Biochemist: The target is a vanadium chloroperoxidase-related protein from Deinococcus.

Target sequence: MTPLGLWIEEALRLGEQARLGGSDLAQVLAATAVAGHDAFISCWQGKFEYNVARPQSWMDHVQPGWAPSLPTPPFPSYPSGHATVSGAAAEVLAQFFPLQARQLRRDARDAAFSRVVGGIHWGVDGVAGLDVGQRVARALLEKRP

Starting minibinder: MSKEEFDFYIEQLKNSKKKSAELIALIEEHPEKFGELAPEVMRYLYESSDYLHFILDYLEENN

Predicted complex (target, then binder):
């Protein structure tokens, strides 16, 4: 199961628990999917910029025709994709389900920490990923009254 | 947006996601092709984002 897939399942559970009608539930699912996917783009953008900077000839092929919505600074390693997607999805759900917001944000941090605890030196990448994801979600939701 | 337009965007989203996933898997198997294939990955990821945003806007307008 992909990280976004796990958060979509959580969105379904929360929507059922809150007795959301089908239209409201579809809106929650779509917003979660949009934020998670845009966070994934930001993560891939970081990988692309970081890796291409080493072989400088590749930068000229990457620049045309796209722009990141939330560029991240270069790091020795790229942001964690699990942390980025989890940060975005949890923040969207926190806005839709305020009573569960604290737990949802904690679940996102726990997901990011599971990668670090596994003996990988990604602590900074996990924190950066969560931050990027949260910013993506908040930008999405600010455009919606 | 009509149901036909909504269904069209759902199908385009499925196709775009499939293409980006296939390219990502190819990069994982052949890392030396990253520079060649990564621009195509990004293009399909952005296409998927456009379709997702359009779907979300439609659902909000009709809620």
């Amino acid at each position: 199961m992909t990280p976004l897939g796990l958060w979509i399942e959580e969105a379904l559970r929360l929507g059922e628990q809150a007795r959301l009608g089908g239209s409201d539930l579809a809106q929650v699912l779509a917003a979660t999917a949009v934020a998670g996917h845009d966070a994934f783009i930001s993560c891939w953008q970081g990988k692309f910029e970081y890796n291409v900077a080493r072989p400088q000839s590749w930068m000229d092929h990457v620049q045309p025709g796209w722009a990141p919505s939330l560029p991240t600074p270069p790091f020795p390693s790229y942001p964690s994709g699990h942390a980025t997607v989890s940060g975005a999805a949890a923040e969207v759900l926190a806005q839709f389900f305020p009573l569960q917001a604290r737990q949802l944000r904690r679940d996102a941090r726990d997901a990011a920490f599971s990668r670090v605890v596994g003996g990988i030196h990604w602590g900074v990448d996990g924190v950066a990923g969560l931050d990027v994801g949260q910013r993506v979600a908040r930008a999405l939701l600010e455009k919606r009254p | 947006m009509s149901k036909e337009e909504f269904d069209f965007y759902i199908e385009q989203l499925k196709n775009s996601k499939k293409k980006s996933a296939e390219l990502i898997a190819l990069i994982e198997e052949h890392p030396e092709k990253f520079g060649e294939l990564a621009p195509e990955v990004m293009r399909y990821l952005y296409e998927s984002s456009d379709y997702l945003h359009f779907i979300l806007d439609y659902l909000e307008e009709n809620n």

Structural biologist: Every structure and outcome here is a computed prediction, and real binding may differ.

Biochemist: What happens with methionine in place of the binder's Ile27 and valine in place of Phe34?

Structural biologist: The starting design has no reliable placement on the target, so neither original residue has assignable contacts. The variant ranks worse. Its placement is also uncertain, leaving the decline unexplained.

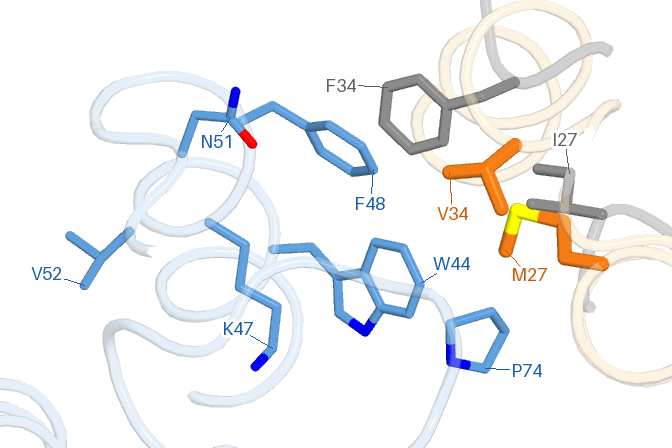
Replacements at binder positions 27 and 34 near target Trp44, Phe48 and Pro74, with old side chains gray, new ones orange and target residues blue. These views use one predicted model apiece and draw its polar contacts as dashes; a bond that most other predictions lack is treated as absent in the text.

Biochemist: And glutamate in place of Ser20, in the first helix?

Structural biologist: Ser20 likewise has no known partner. The predicted effect is positive, and this variant becomes the incumbent. Glu20 grazes the target's His37; its longer reach and hydrogen-bond-accepting carboxylate may help locate the binder.

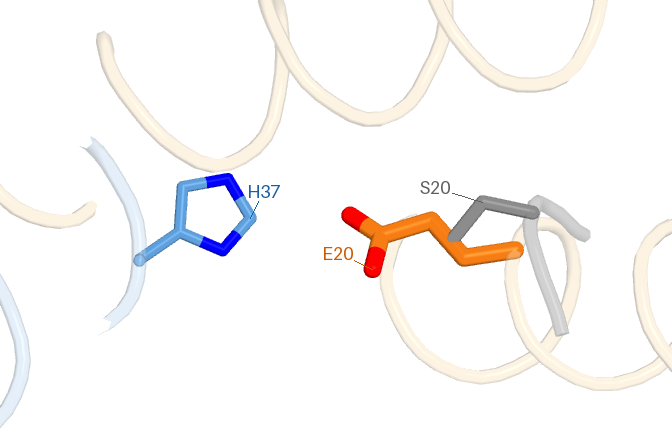
Glutamate in place of Ser20, with target His37.

Biochemist: What about lysine in place of that Glu20?

Structural biologist: This reverses the charge at the light contact with target His37. It ranks worse, and the placement becomes uncertain again. Since lysine is also long, length alone seems insufficient.

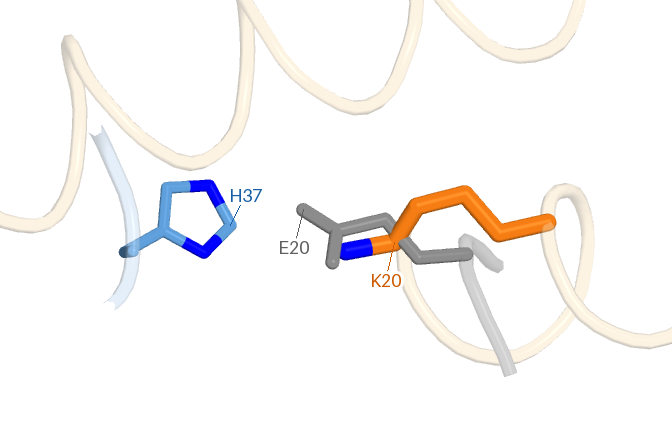
Lysine in place of Glu20, with target His37.

Biochemist: In the second helix, how does phenylalanine in place of Ser49 fare?

Structural biologist: Ser49 hydrogen-bonds to the target's Asp38. The predicted effect is strongly negative, with no dependable binding arrangement left. Phenylalanine cannot supply that bond, and its ring probably crowds a small polar site.

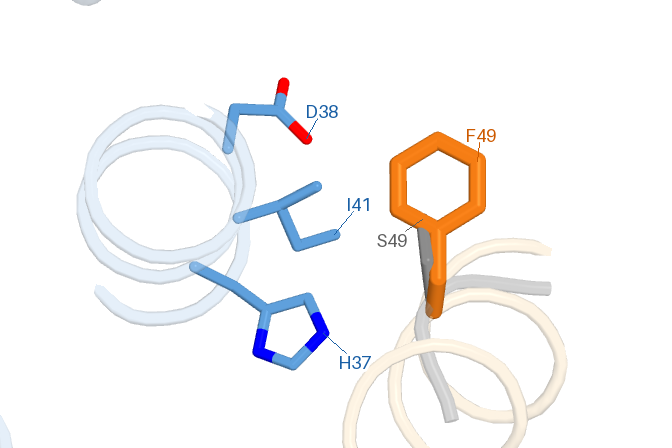
Phenylalanine in place of Ser49, with target His37, Asp38 and Ile41.

Biochemist: Take glutamine in place of Ala38 and phenylalanine in place of Leu52.

Structural biologist: Ala38 rests against target Phe48, and Leu52 against target His37. The ranking is essentially unchanged, so the incumbent stays. Gln38 keeps its partner, while Phe52 adds the target's Ala33 and Val34. Losses elsewhere, including binder Val41 against target Trp44, may offset the gains.

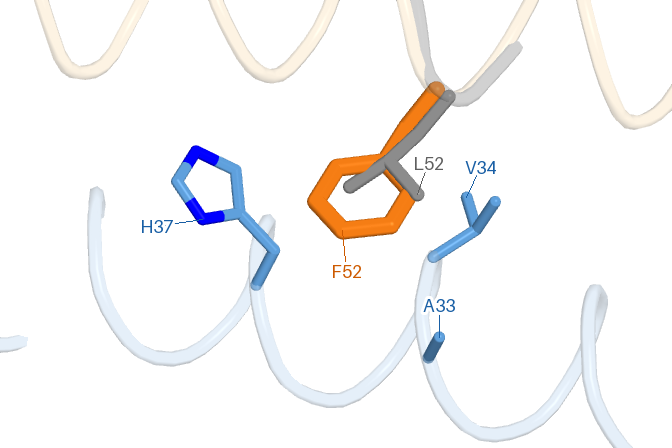
Phenylalanine in place of Leu52, with target Ala33, Val34 and His37.

Biochemist: Suppose we have asparagine in place of Lys17 and tyrosine in place of Leu52?

Structural biologist: Both originals meet target His37, the lysine through a hydrogen bond. This variant ranks worse and cannot be placed reliably. Asparagine may be too short for that bond, or tyrosine's hydroxyl awkward to bury; the pairing leaves it open.

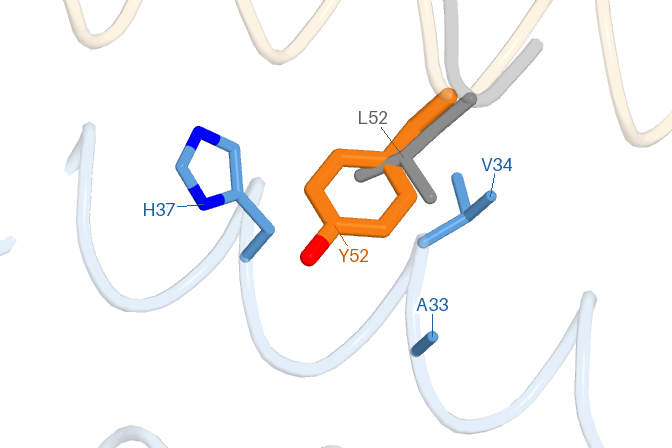
Tyrosine in place of Leu52, with target Ala33, Val34 and His37.

Biochemist: What of isoleucine in place of Leu26 with serine in place of Glu28?

Structural biologist: Leu26 has no consistent target contact, while Glu28 lies against Pro74 in a target loop. The predicted effect is negative, and the position on the target becomes unclear. Serine may fall short of the loop, though both replacements could also weaken the helix.

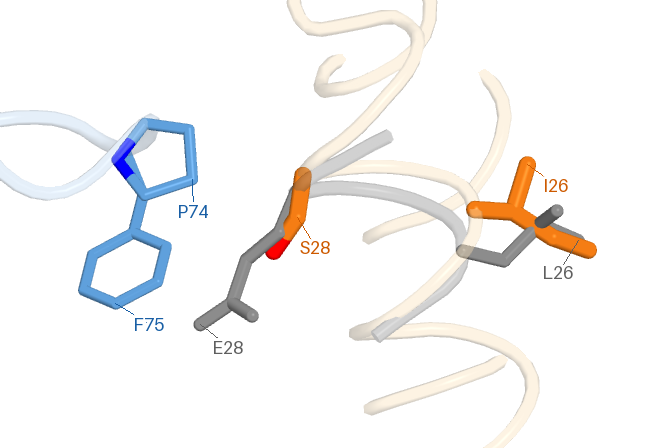
Replacements at binder positions 26 and 28, with target Pro74 and Phe75.

Biochemist: Next, leucine in place of Tyr46 and aspartate in place of Leu56?

Structural biologist: Tyr46 touches target Ile41 and hydrogen-bonds to Gln45. Leu56 nestles among the target's Ala30, Ala31, Val34 and Arg144. The variant ranks far worse, with no trustworthy placement. Burying a charge in that largely nonpolar patch is a likely cost, although the lost tyrosine bond may contribute.

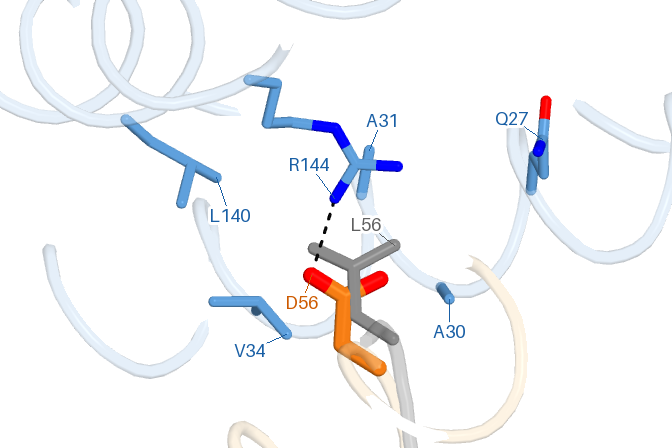
Aspartate in place of Leu56, with target Ala30, Ala31, Val34 and Arg144.

Biochemist: How about proline in place of Lys17 and arginine in place of Tyr46?

Structural biologist: Lys17 bonds to target His37, and Tyr46 meets target Ile41 and Gln45. The predicted effect is strongly positive, and both replacements are carried forward. Pro17 now sits against the target's Leu4 and Gly5, while Arg46 only brushes the tyrosine's former partners. Binder Phe6 and Ile10 gain contacts with target Ala26, as some with Trp44 and Phe48 disappear. Proline restricts the backbone and may reseat the first helix, but this pair alone cannot assign credit.

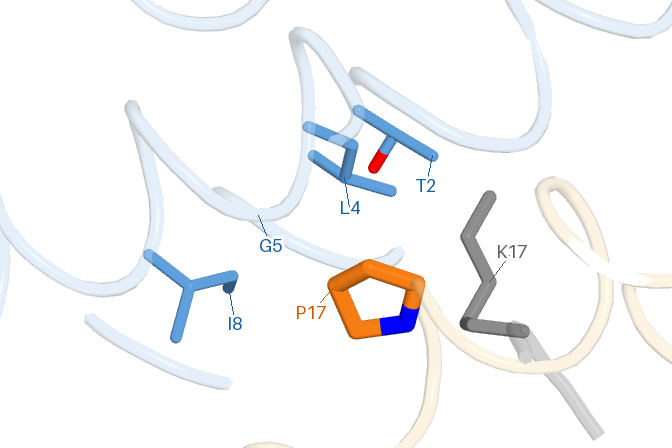
Proline in place of Lys17, with target Leu4, Gly5 and Ile8, the old binder superimposed on the new pose.

Biochemist: Then what does leucine in place of Pro17 do?

Structural biologist: Pro17 contacts target Leu4 and Gly5. With leucine, the design ranks far worse. Leu17 merely skims target His37, and binder Phe6 and Ile10 lose their new contacts. Arg46 is still present, so the arrangement appears to depend on proline, probably through its shape more than its hydrophobicity.

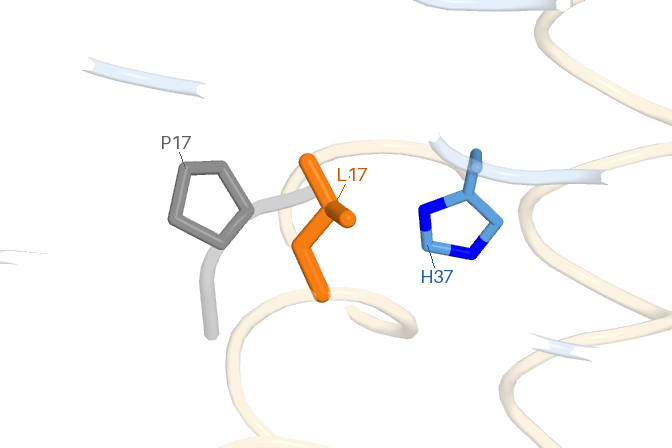
Leucine in place of Pro17, with target His37, the old binder superimposed on the new pose.

Biochemist: Consider isoleucine in place of Phe6 and methionine in place of Phe34.

Structural biologist: Phe6 lies against target Gly22 and Ala26; Phe34 meets the target's Trp44, Phe48, Phe75 and Pro76. This pair ranks better and gives the new incumbent. Ile6 touches Gly22 and Ser23, and Met34 keeps the old partners except Trp44. Binder Ile10, Leu52 and Leu56 gain contacts too. Slimmer side chains may let the helices settle closer, though either replacement could be responsible.

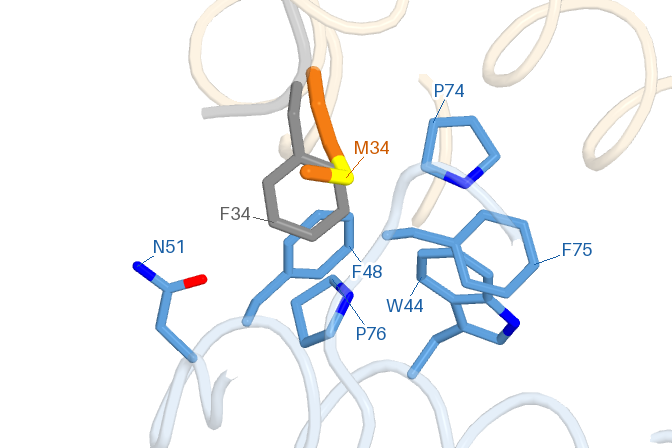
Methionine in place of Phe34, with target Trp44, Phe48, Phe75 and Pro76.

Biochemist: And valine in place of Ile24?

Structural biologist: Ile24 leans on the target's Phe40 and Phe75. The predicted effect is neutral, and isoleucine stays. Valine reaches both rings, suggesting that the extra carbon matters little, although binder Pro17 loses touch with target Ile8.

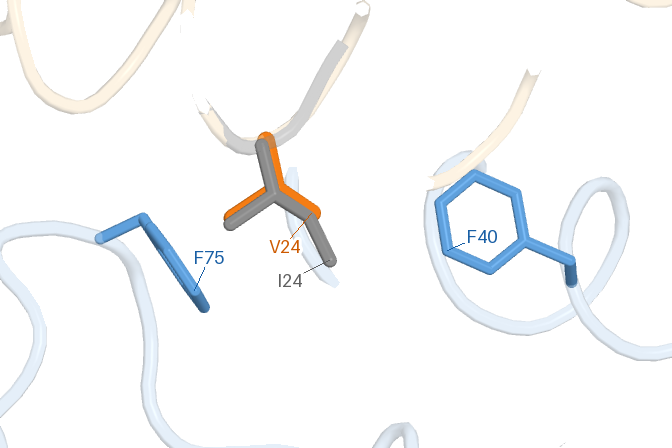
Valine in place of Ile24, with target Phe40 and Phe75.

Biochemist: What about valine in place of Ile27 alongside isoleucine in place of Ser48?

Structural biologist: Ile27 contacts target Trp44 and Phe75, and Ser48 contacts target His37. The variant ranks about level with the incumbent, which is retained. Both new residues keep the same partners, so these sites seem to tolerate modest changes in size.

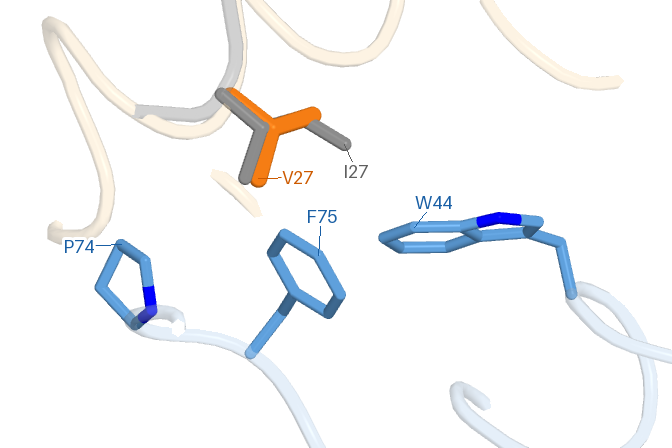
Valine in place of Ile27, with target Trp44, Pro74 and Phe75.

Biochemist: How does phenylalanine in place of Leu13 fare with glutamate in place of Leu52?

Structural biologist: Leu13 covers target Leu29 and Ala30, while Leu52 meets target Ala33 and His37. The predicted effect is strongly negative. Phe13 adds Ala33; Glu52 loses it but hydrogen-bonds to His37. Binder Leu59 also leaves target Gln27. The new bond may not repay the cost of burying a carboxylate, or the ring may crowd the interface.

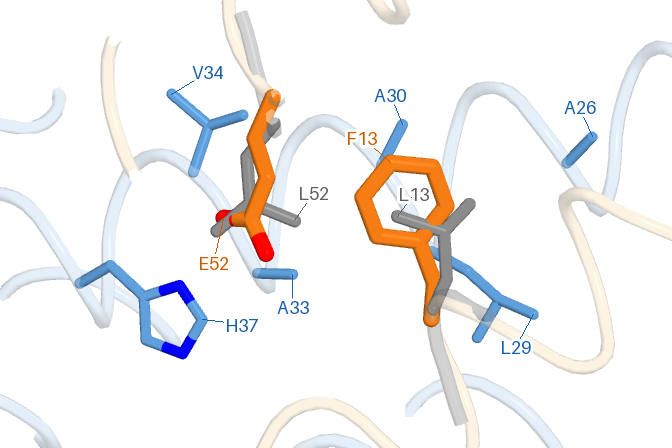
Replacements at binder positions 13 and 52, with target Leu29, Ala30, Ala33 and His37.

Biochemist: Now valine in place of Ser16 and arginine in place of Asn63?

Structural biologist: Ser16 has only glancing contact with target Ala33, whereas the terminal Asn63 hydrogen-bonds to target Ser23 and Gln27. This ranks far worse. The binder sits differently, with Val16 against target His37 and Arg63 lacking a stable partner. Losing the terminal bonds could explain it, as could a branched side chain disturbing the backbone beside Pro17.

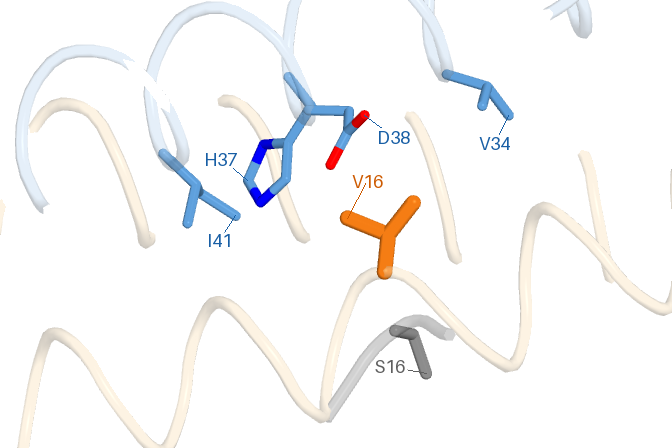
Valine in place of Ser16, with target Val34, His37, Asp38 and Ile41, the old binder superimposed on the new pose.

Biochemist: What happens with phenylalanine in place of Ile6 and lysine in place of Pro17?

Structural biologist: Ile6 touches target Gly22 and Ser23, and Pro17 touches target Leu4, Gly5 and Ile8. Restoring these starting residues has a large negative predicted effect. Lys17 bonds to target His37 again, Phe6 has no lasting contact, and binder Ile10 loses Gly22, Ala26 and Leu29 on the target. This resembles the shift with leucine at position 17, so losing proline is probably the main cause.

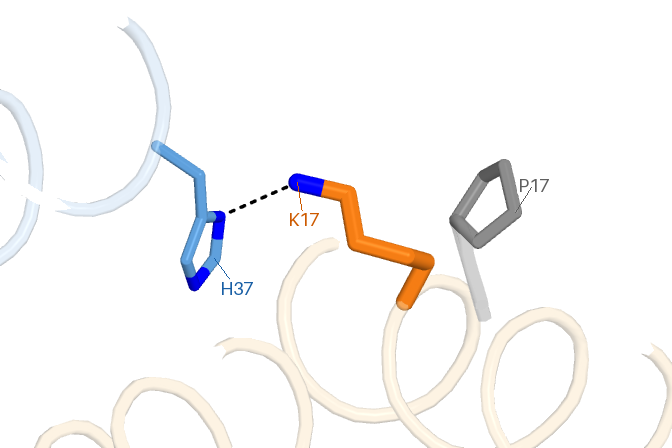
Lysine in place of Pro17, with target His37, the old binder superimposed on the new pose.

Biochemist: And lysine in place of Glu4?

Structural biologist: Glu4 makes no persistent contact with the target. The ranking hardly moves, and the incumbent stands. Lys4 also finds no partner, which presumably explains why reversing the charge matters so little.

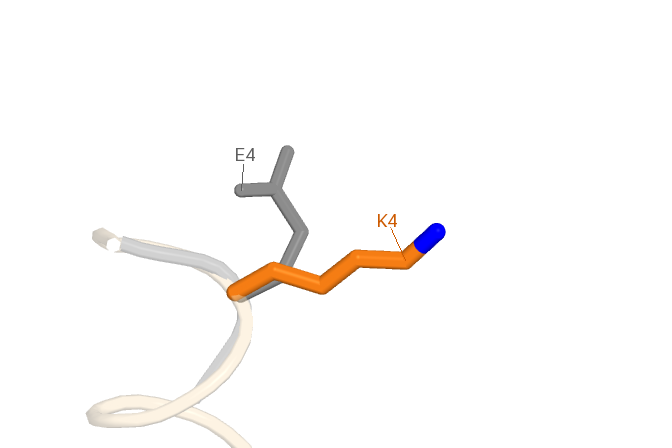
Lysine in place of Glu4, with no target residue close enough to show.

Biochemist: Which design is best overall?

Structural biologist: The one carrying Ile6, Pro17, Glu20, Met34 and Arg46. It ranks far better than the start, and its interface is predicted with confidence.

Final sequence: MSKEEIDFYIEQLKNSPKKEAELIALIEEHPEKMGELAPEVMRYLRESSDYLHFILDYLEENN

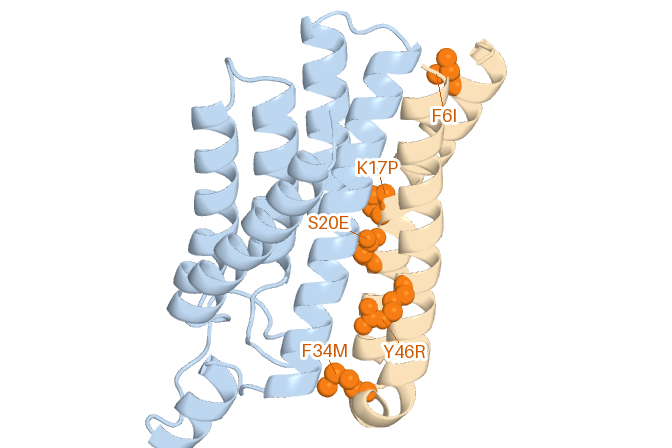
The final complex, with the target pale blue, the binder pale orange and side chains differing from the start as orange spheres.

Biochemist: So what does this target want from a binder?

Structural biologist: The predictions favor a broad nonpolar face spanning both binder helices. Proline at position 17, against target Leu4, Gly5 and Ile8, has the clearest support. Binder Ile6, Ile10, Leu13, Leu52, Leu56 and Leu59 offer aliphatic side chains along the target stretch from Gly22 to His37. Binder Leu23, Ile24, Ile27, Met34, Met42 and Leu45 bring medium-sized hydrophobic groups to the aromatic patch of target Phe40, Trp44, Phe48 and Phe75, with valine tolerated at 24 and 27.

Polar partners complete the modelled interface: binder Glu20 hydrogen-bonds to target His37, Ser49 and His53 to target Asp38, and Asn63 to target Ser23 and Gln27, while binder Glu60 forms a salt bridge with target Arg144. Several of these positions are never varied, so their roles rest on the structure alone.

The predictions argue against giving up Pro17, placing lysine at 20 or putting a bulky ring at 49. Less certainly, because the evidence comes from paired replacements, they disfavor acidic side chains at 52 and 56, and changing Ser16 and Asn63 together.